# A nanobody against the helices and loops of RecX

The site on *Brevibacterium* regulatory protein RecX posed a problem of mixed chemistry. Its helices presented leucines, alanines and aromatic rings, while charged side chains and polar loop backbone lay close by. A single nanobody (VHH) surface had to accommodate them together.

Target sequence: MGEPDDRQSLLDSLQRAIDAVPESPRVDVRGVGDAHSAAGPTGALSVEAPAVEAPGAGGAGGDGPSGEESDEADSGGEDQAFGEATKRAYAILALRDHSRAELRQKLVRKGCEAHIVDRLLTRLDAAGLVDDARFAEQFVRSQREGRGKSLSAITRALRDKGVSDEHVRTATEELGDDFPLALAAARKKAAGTRGLAHDVRLRRTLGLLARRGFGGSVGRRAAEQALAEEPGDDRD

Starting nanobody: QLQLVESGGGLVQAGGSLRLSCTASGSTLLMGWFRQGPGKEREFVAVILPGLDITYYVDSVKGRFTISRDNAKNTLYLQMNSLKSEDTAVYYCAALDRGPSRKEYWGKGTRVTVSS

The two are predicted to dock like this:
Amino acid sequence: MGEPDDRQSLLDSLQRAIDAVPESPRVDVRGVGDAHSAAGPTGALSVEAPAVEAPGAGGAGGDGPSGEESDEADSGGEDQAFGEATKRAYAILALRDHSRAELRQKLVRKGCEAHIVDRLLTRLDAAGLVDDARFAEQFVRSQREGRGKSLSAITRALRDKGVSDEHVRTATEELGDDFPLALAAARKKAAGTRGLAHDVRLRRTLGLLARRGFGGSVGRRAAEQALAEEPGDDRD
Amino acid sequence: QLQLVESGGGLVQAGGSLRLSCTASGSTLLMGWFRQGPGKEREFVAVILPGLDITYYVDSVKGRFTISRDNAKNTLYLQMNSLKSEDTAVYYCAALDRGPSRKEYWGKGTRVTVSS
């Protein structure tokens, strides 16, 4: 089996190709369509746009009537900006899935114009490359199984990432009970604090549980059970 | 588990053409072609971003090679025209899956030999 060299990963090669190559358009799309393609050449980065979605939608905007020369000059700058935003979006998505809002924020922070980003996000959504329902499902699995986070912590994090309440509810509806996770964490903390007074152990255990999102009655029950199982010195 | 199966390699005269194919067993975020010549490190050749069909090429193949994809068949193609002896290599298909870990998958490779 010809195992590829580890130092030339696909992700690294894609990143290098996106960042370094200021390709003139291989496709000069100026001659595409009667409206004279809006995908003008971009000197800095030649993003191939053969994603001609329009086998069935040809001719949209056919009468470049607005043979408005100023619009084409503006379109040239907008096409370059769209290509740059696209390049950056794929570099971000190559690392992991993102919610729509998370990806938007990252692109704007990298200097992409908001209206360009919003147009790109619509296309990425239509292509299934941005999908908040799928993102939420994967995020829930990662946080629950990988990090033992509570339902409330996961829900808050998803909302902070701009995921709709409907997608949050759907992604979290089959999560199991929080208590076993809280108890396992509390037991580990109790084992590490045997030499301390009960009120100190309780306070520290509750603090840990709260940081993982097990506040309220679930965390209190878990802490009390764990400390009851691991008696320490009961001296104030 | 994503599997990639390449085909289409062979012996061809300089100036000739070949078409490589790679079929993926599942959904991918992106797919591309790499090659490794005799005694050389593996190098990037071309990549396609399937949702937008945006492509990138290494400079040495621009204008001669065309990457494309049939989404219905999950099949990646590399049309290689005007082949040169420098194009002699084992060509590997590669993909990133859509899973949260973004695992990389590689085919076994298909040999292309360009004779002068």

All structures and binding effects here were computed, and none was measured. Residues are numbered sequentially along each chain, not by an antibody scheme. Each round mutated the baseline, meaning the best design up to that point.

## The target's Asp97 loop

Round 1 tried Arg102Tyr in the binder's third antigen-binding loop, CDR3. The arginine formed a salt bridge with target Asp97, hydrogen-bonded to the backbone of Leu93 and Arg96, and lay along Ala94, Leu95 and Arg96. With the mutation in place, predicted binding was far looser. No reliable binding arrangement emerged, plausibly because a neutral ring could not replace arginine's charge and hydrogen bonds.

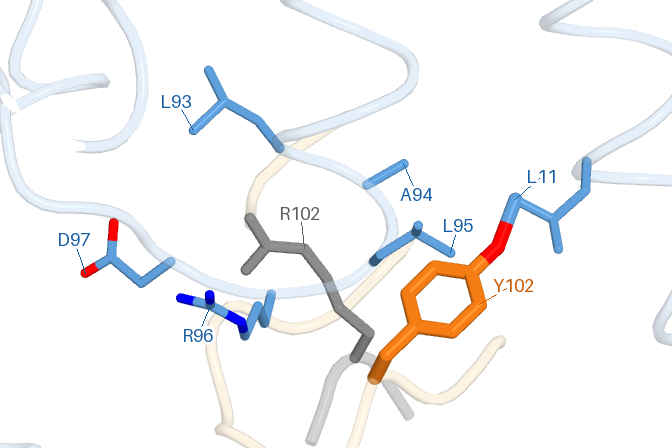
Arg102Tyr is shown with the old side chain gray, the new one orange and target residues, including Leu93, Arg96 and Asp97, blue. The close-ups each come from a single predicted structure, whose polar contacts are dashed; some don't hold up in repeat predictions, and the text doesn't count them.

## The edge of the binder's CDR2

Round 2 tried Ile54Glu, where the isoleucine rested against target Thr86. The variant tied with the baseline on predicted affinity and was not kept. The binder shifted and the glutamate only grazed Thr86, suggesting that this contact contributed little.

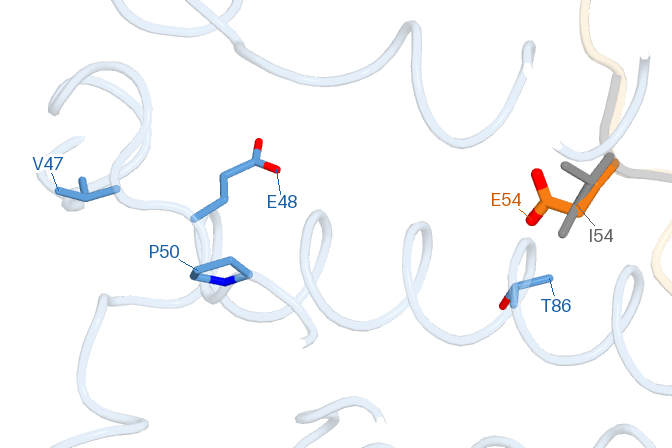
Ile54Glu is shown with target Val47, Glu48, Pro50 and Thr86.

Round 3 tried Thr55Lys at a position with no lasting target contact. The mutation had essentially no effect on modelled binding, and the baseline stood. The lysine found no partner either, which probably explained the tolerance. A salt bridge appeared between binder Glu41 and target Arg7, without evident benefit.

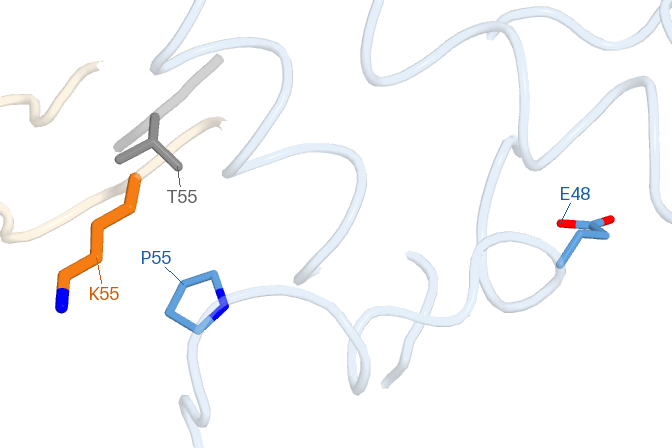
Thr55Lys is shown with target Glu48 and Pro55.

## The binder's CDR1

Round 4 tried Leu29Arg, where the leucine brushed target Leu93, Ala94 and Leu129. This left the nanobody a much weaker binder by prediction. The complex could not be modelled with confidence, perhaps because a charge was poorly accommodated among those nonpolar neighbours.

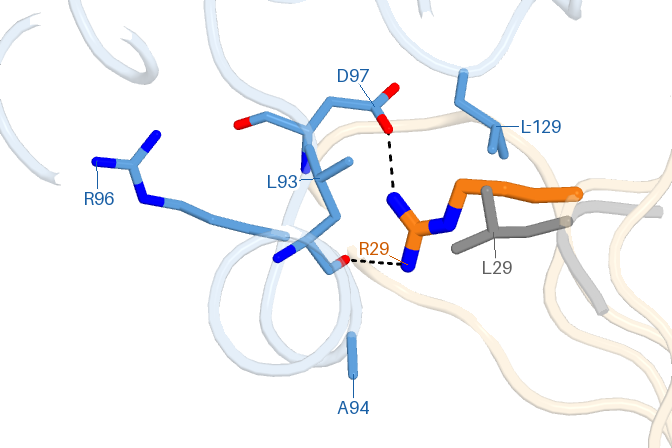
Leu29Arg is shown with target Leu93, Ala94, Arg96, Asp97 and Leu129.

Round 5 tried Leu30Arg, where the leucine sat against target Leu10 and Leu14. This form was predicted to perform far worse than the baseline. Again no dependable placement emerged, and the likely cost was stripping water from a charged group to bury it against leucines.

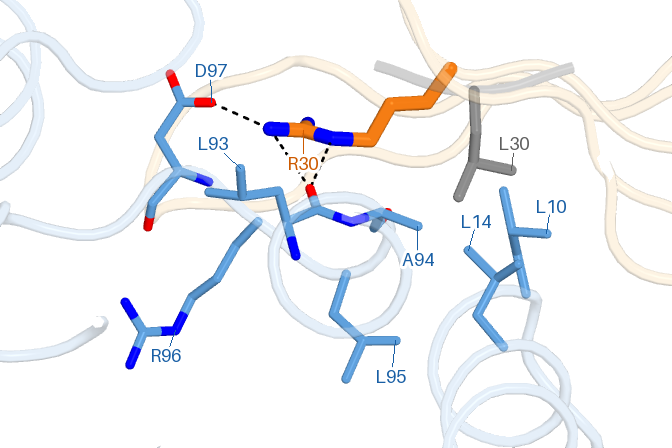
Leu30Arg is shown with target Leu10, Leu14 and Leu93 through Asp97.

Round 6 combined Leu29Met with Asp53Phe in CDR2. The leucine lightly met target Leu93, Ala94 and Leu129, while the aspartate had no regular partner. Introducing both gave looser predicted binding. The methionine settled against target Leu93, the phenylalanine skimmed target Arg26 and Arg30, and the binder moved, separating its Leu52 from target Arg123. Neither mutation could be blamed alone.

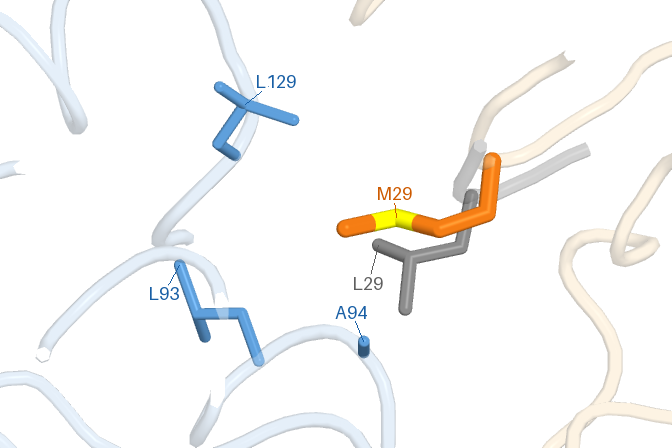
Leu29Met is shown with target Leu93, Ala94 and Leu129.

## The target helix around Ala127

Round 7 tried Gly51Pro, still on the starting design, whose glycine just reached target Ala127. The variant won on predicted affinity and became the baseline. The proline made fuller contact with Ala127, and binder Leu52 exchanged target Tyr90 for Phe82. The ring probably added nonpolar contact and may also have restrained the loop.

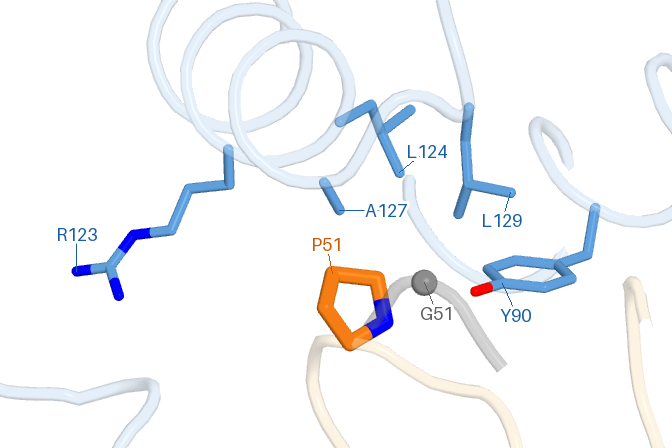
Gly51Pro is shown with target Tyr90, Arg123, Leu124, Ala127 and Leu129.

## Across the binder's CDR3 and CDR2

Round 8 paired Arg98Phe with Glu104Tyr. The arginine touched target Leu129 near the like charge of Arg134, and the glutamate lay against target Arg7 and Leu10. Together the mutations severely impaired modelled binding. In an altered orientation, the phenylalanine met target Tyr90, Ala94 and Leu129. The tyrosine kept the glutamate's partners and hydrogen-bonded to the target backbone from Asp6 to Gln8. These seemingly favorable contacts did not explain the loss.

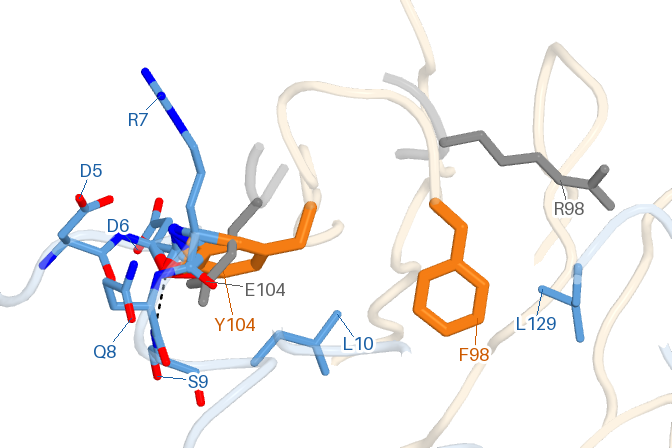
Glu104Tyr and Arg98Phe are shown with target Asp5 through Leu10 and Leu129.

Round 9 paired Leu52Trp with Ser101Glu. The leucine contacted target Phe82, Thr86 and Arg123, while the serine had no persistent contact. The pair made the nanobody a weaker binder in the prediction. The binder repositioned, with the tryptophan against target Leu120, Arg123 and Leu124 and the glutamate unpartnered. The added bulk, the added charge or both could have been responsible.

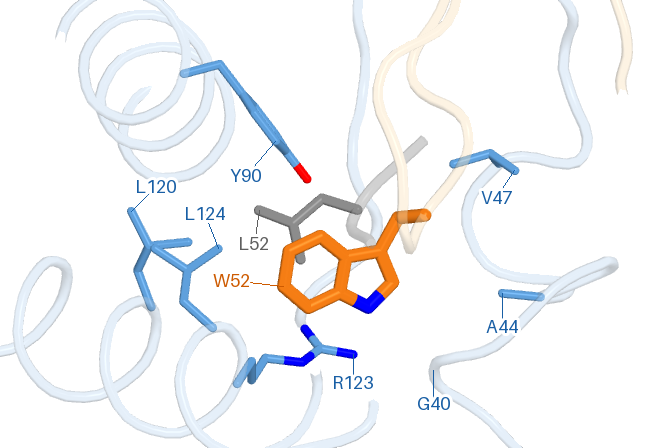
Leu52Trp is shown with target residues including Tyr90, Leu120, Arg123 and Leu124.

Round 10 tried Arg102Lys. The arginine lay against target Ala94, Arg96 and Asp97, holding its salt bridge and its hydrogen bonds to the Leu93 and Arg96 backbone. The lysine form performed worse than the baseline in computed binding. It kept the salt bridge but lost those hydrogen bonds, and the binder shifted, bringing its Leu49 to target Lys87. In this baseline, charge alone apparently did not replace arginine's branched hydrogen-bonding group.

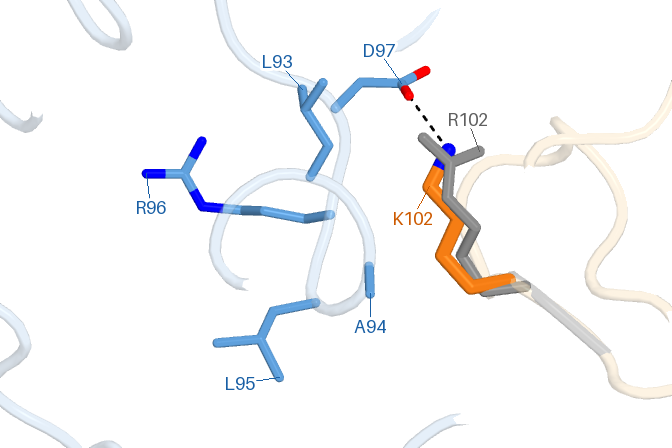
Arg102Lys is shown with target Leu93 through Asp97.

Round 11 combined Ala95Phe and Arg102Met. The alanine made glancing contact with target Leu10, and the arginine engaged the target's Asp97 loop as before. With both introduced, expected binding became far looser. No credible complex emerged. Losing the positive charge would fit round 1, but crowding by the phenylalanine could not be excluded.

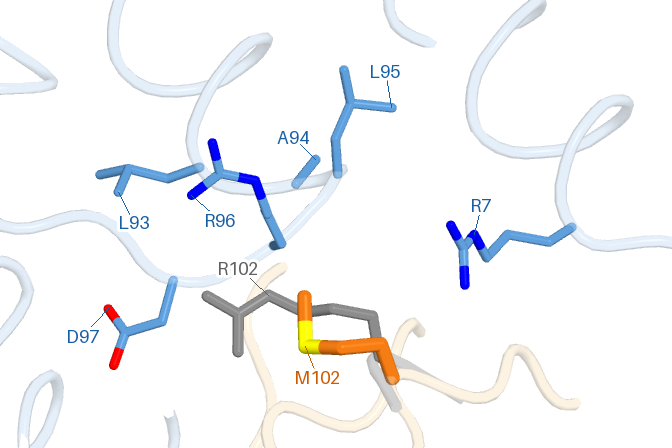
Arg102Met is shown with target Arg7 and Leu93 through Asp97.

## Around target Tyr90 and Leu10

Round 12 tried Pro50Val, where the binder backbone hydrogen-bonded to target Tyr90. The variant beat the baseline on predicted affinity, so the valine was carried forward alongside Gly51Pro. That hydrogen bond survived as the binder resettled. Binder Leu52 returned from target Phe82 to Tyr90, and binder Arg102 lost its bond to the target Arg96 backbone. The contacts offered no clear explanation, though replacing one of two adjacent prolines may have relaxed the loop.

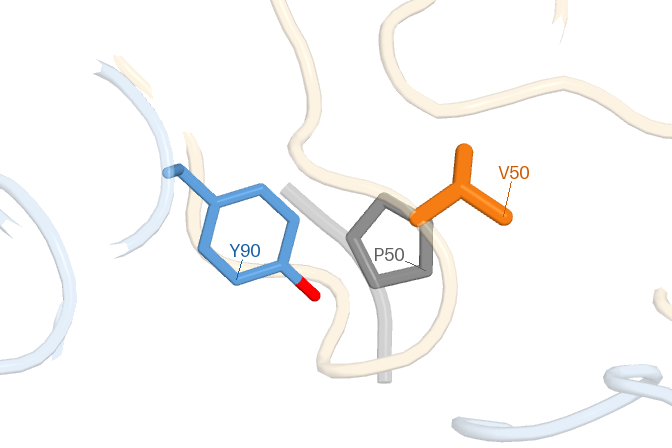
Pro50Val is shown beside target Tyr90, with the old binder laid onto the new pose.

Round 13 combined Leu30Met and Arg102Lys. The leucine touched target Leu10 and Leu14, while the arginine met target Ala94 and Arg96, paired with Asp97 and hydrogen-bonded to the Leu93 backbone. The mutations improved predicted binding, and both entered the baseline.

The new side chains kept those contacts, apart from the backbone bond. Binder Leu49 gained target Lys87, binder Leu52 traded target Tyr90 for Leu124, and binder Phe34 left target Ser13. Flexible methionine may have fitted the leucines better, but it was never tested alone. The lysine might also have behaved differently from round 10, now that Pro50Val was present.

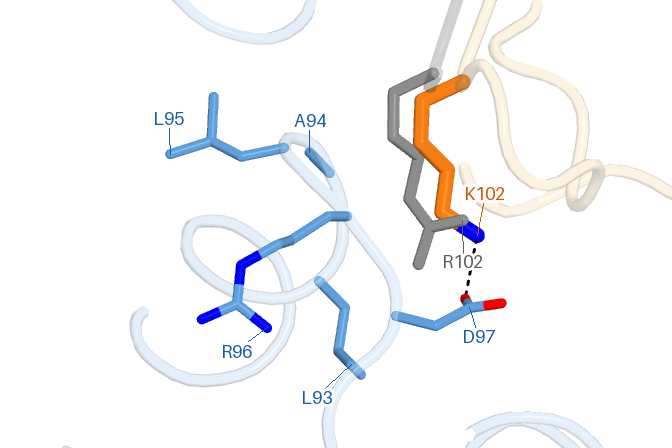
Arg102Lys is shown with target Leu93, Ala94, Leu95, Arg96 and Asp97.

Round 14 tried Leu29Thr, where the leucine now nestled against target Tyr90, Ala94 and Leu129. The mutation left a far weaker predicted binder. The threonine only skirted Tyr90 and Leu129. The binder moved, and its Leu49, Leu52 and Tyr56 lost target Lys87, Leu124 and Ala17 respectively, although its Phe34 regained target Ser13. Taken with the arginine and methionine variants, this suggested a need for leucine's shape and nonpolar bulk.

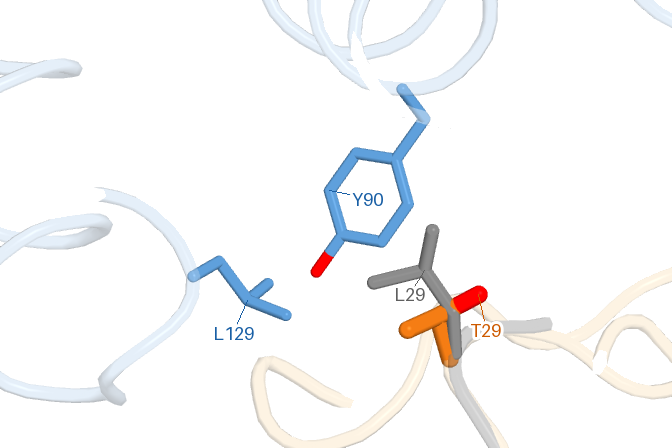
Leu29Thr is shown with target Tyr90 and Leu129, with the old binder superimposed on the new pose.

Round 15 tried Leu96Ile, where the leucine leaned on target Ala94. This form performed on a par with the baseline in predicted binding and was not kept. The isoleucine met target Leu10 instead, and binder Met30 gained target Tyr90. The nonpolar contacts gained and lost apparently balanced out.

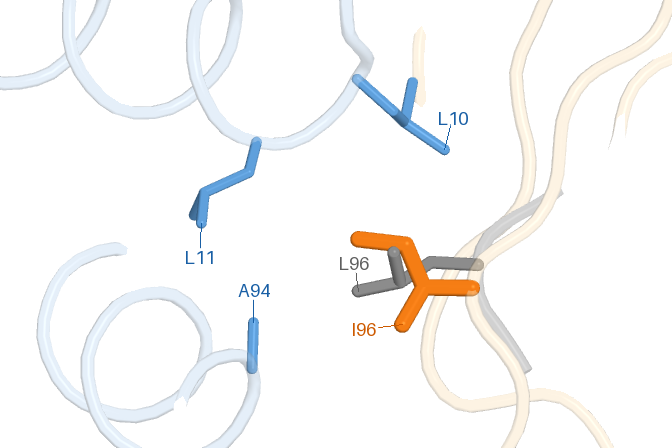
Leu96Ile is shown with target Leu10, Leu11 and Ala94.

## The whole interface

The best design came from round 13 and carried Leu30Met, Pro50Val, Gly51Pro and Arg102Lys. It was predicted to bind far better than the starting nanobody, and its interface was modelled with confidence.

Final nanobody: QLQLVESGGGLVQAGGSLRLSCTASGSTLMMGWFRQGPGKEREFVAVILVPLDITYYVDSVKGRFTISRDNAKNTLYLQMNSLKSEDTAVYYCAALDRGPSKKEYWGKGTRVTVSS

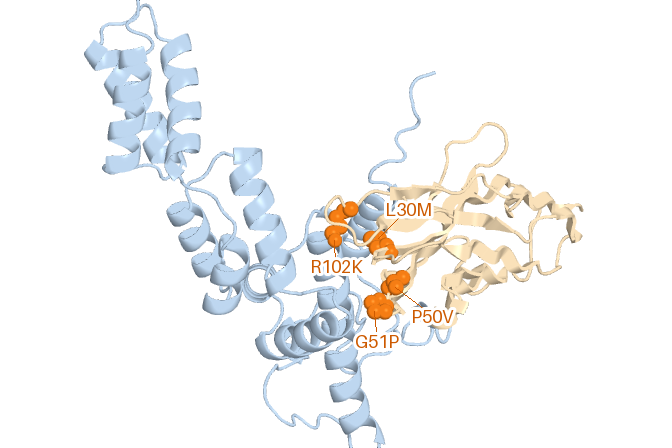
The final complex is shown with the target pale blue, the binder pale orange and side chains that differ from the start as orange spheres.

The predictions favored a nonpolar core, with binder Leu29 against target Tyr90, Ala94 and Leu129, and leucine or methionine at binder position 30 against target Leu10 and Leu14. In the binder's CDR2 they favored Val50 followed by Pro51, which met target Ala127, with the original Leu49 and Leu52 on either side.

They also favored a positive side chain at binder position 102 to pair with target Asp97. Arginine did better in the direct comparison, while lysine served in the design containing Met30 and Val50. Binder positions 54, 55 and 96 tolerated the substitutions tried.

The changes to avoid, by these predictions, were arginine at binder position 29 or 30, a small polar residue at 29, and an uncharged one at 102. Every paired mutation that introduced an aromatic ring also lost predicted affinity, even when it added contacts, although the rings' own effects were never isolated.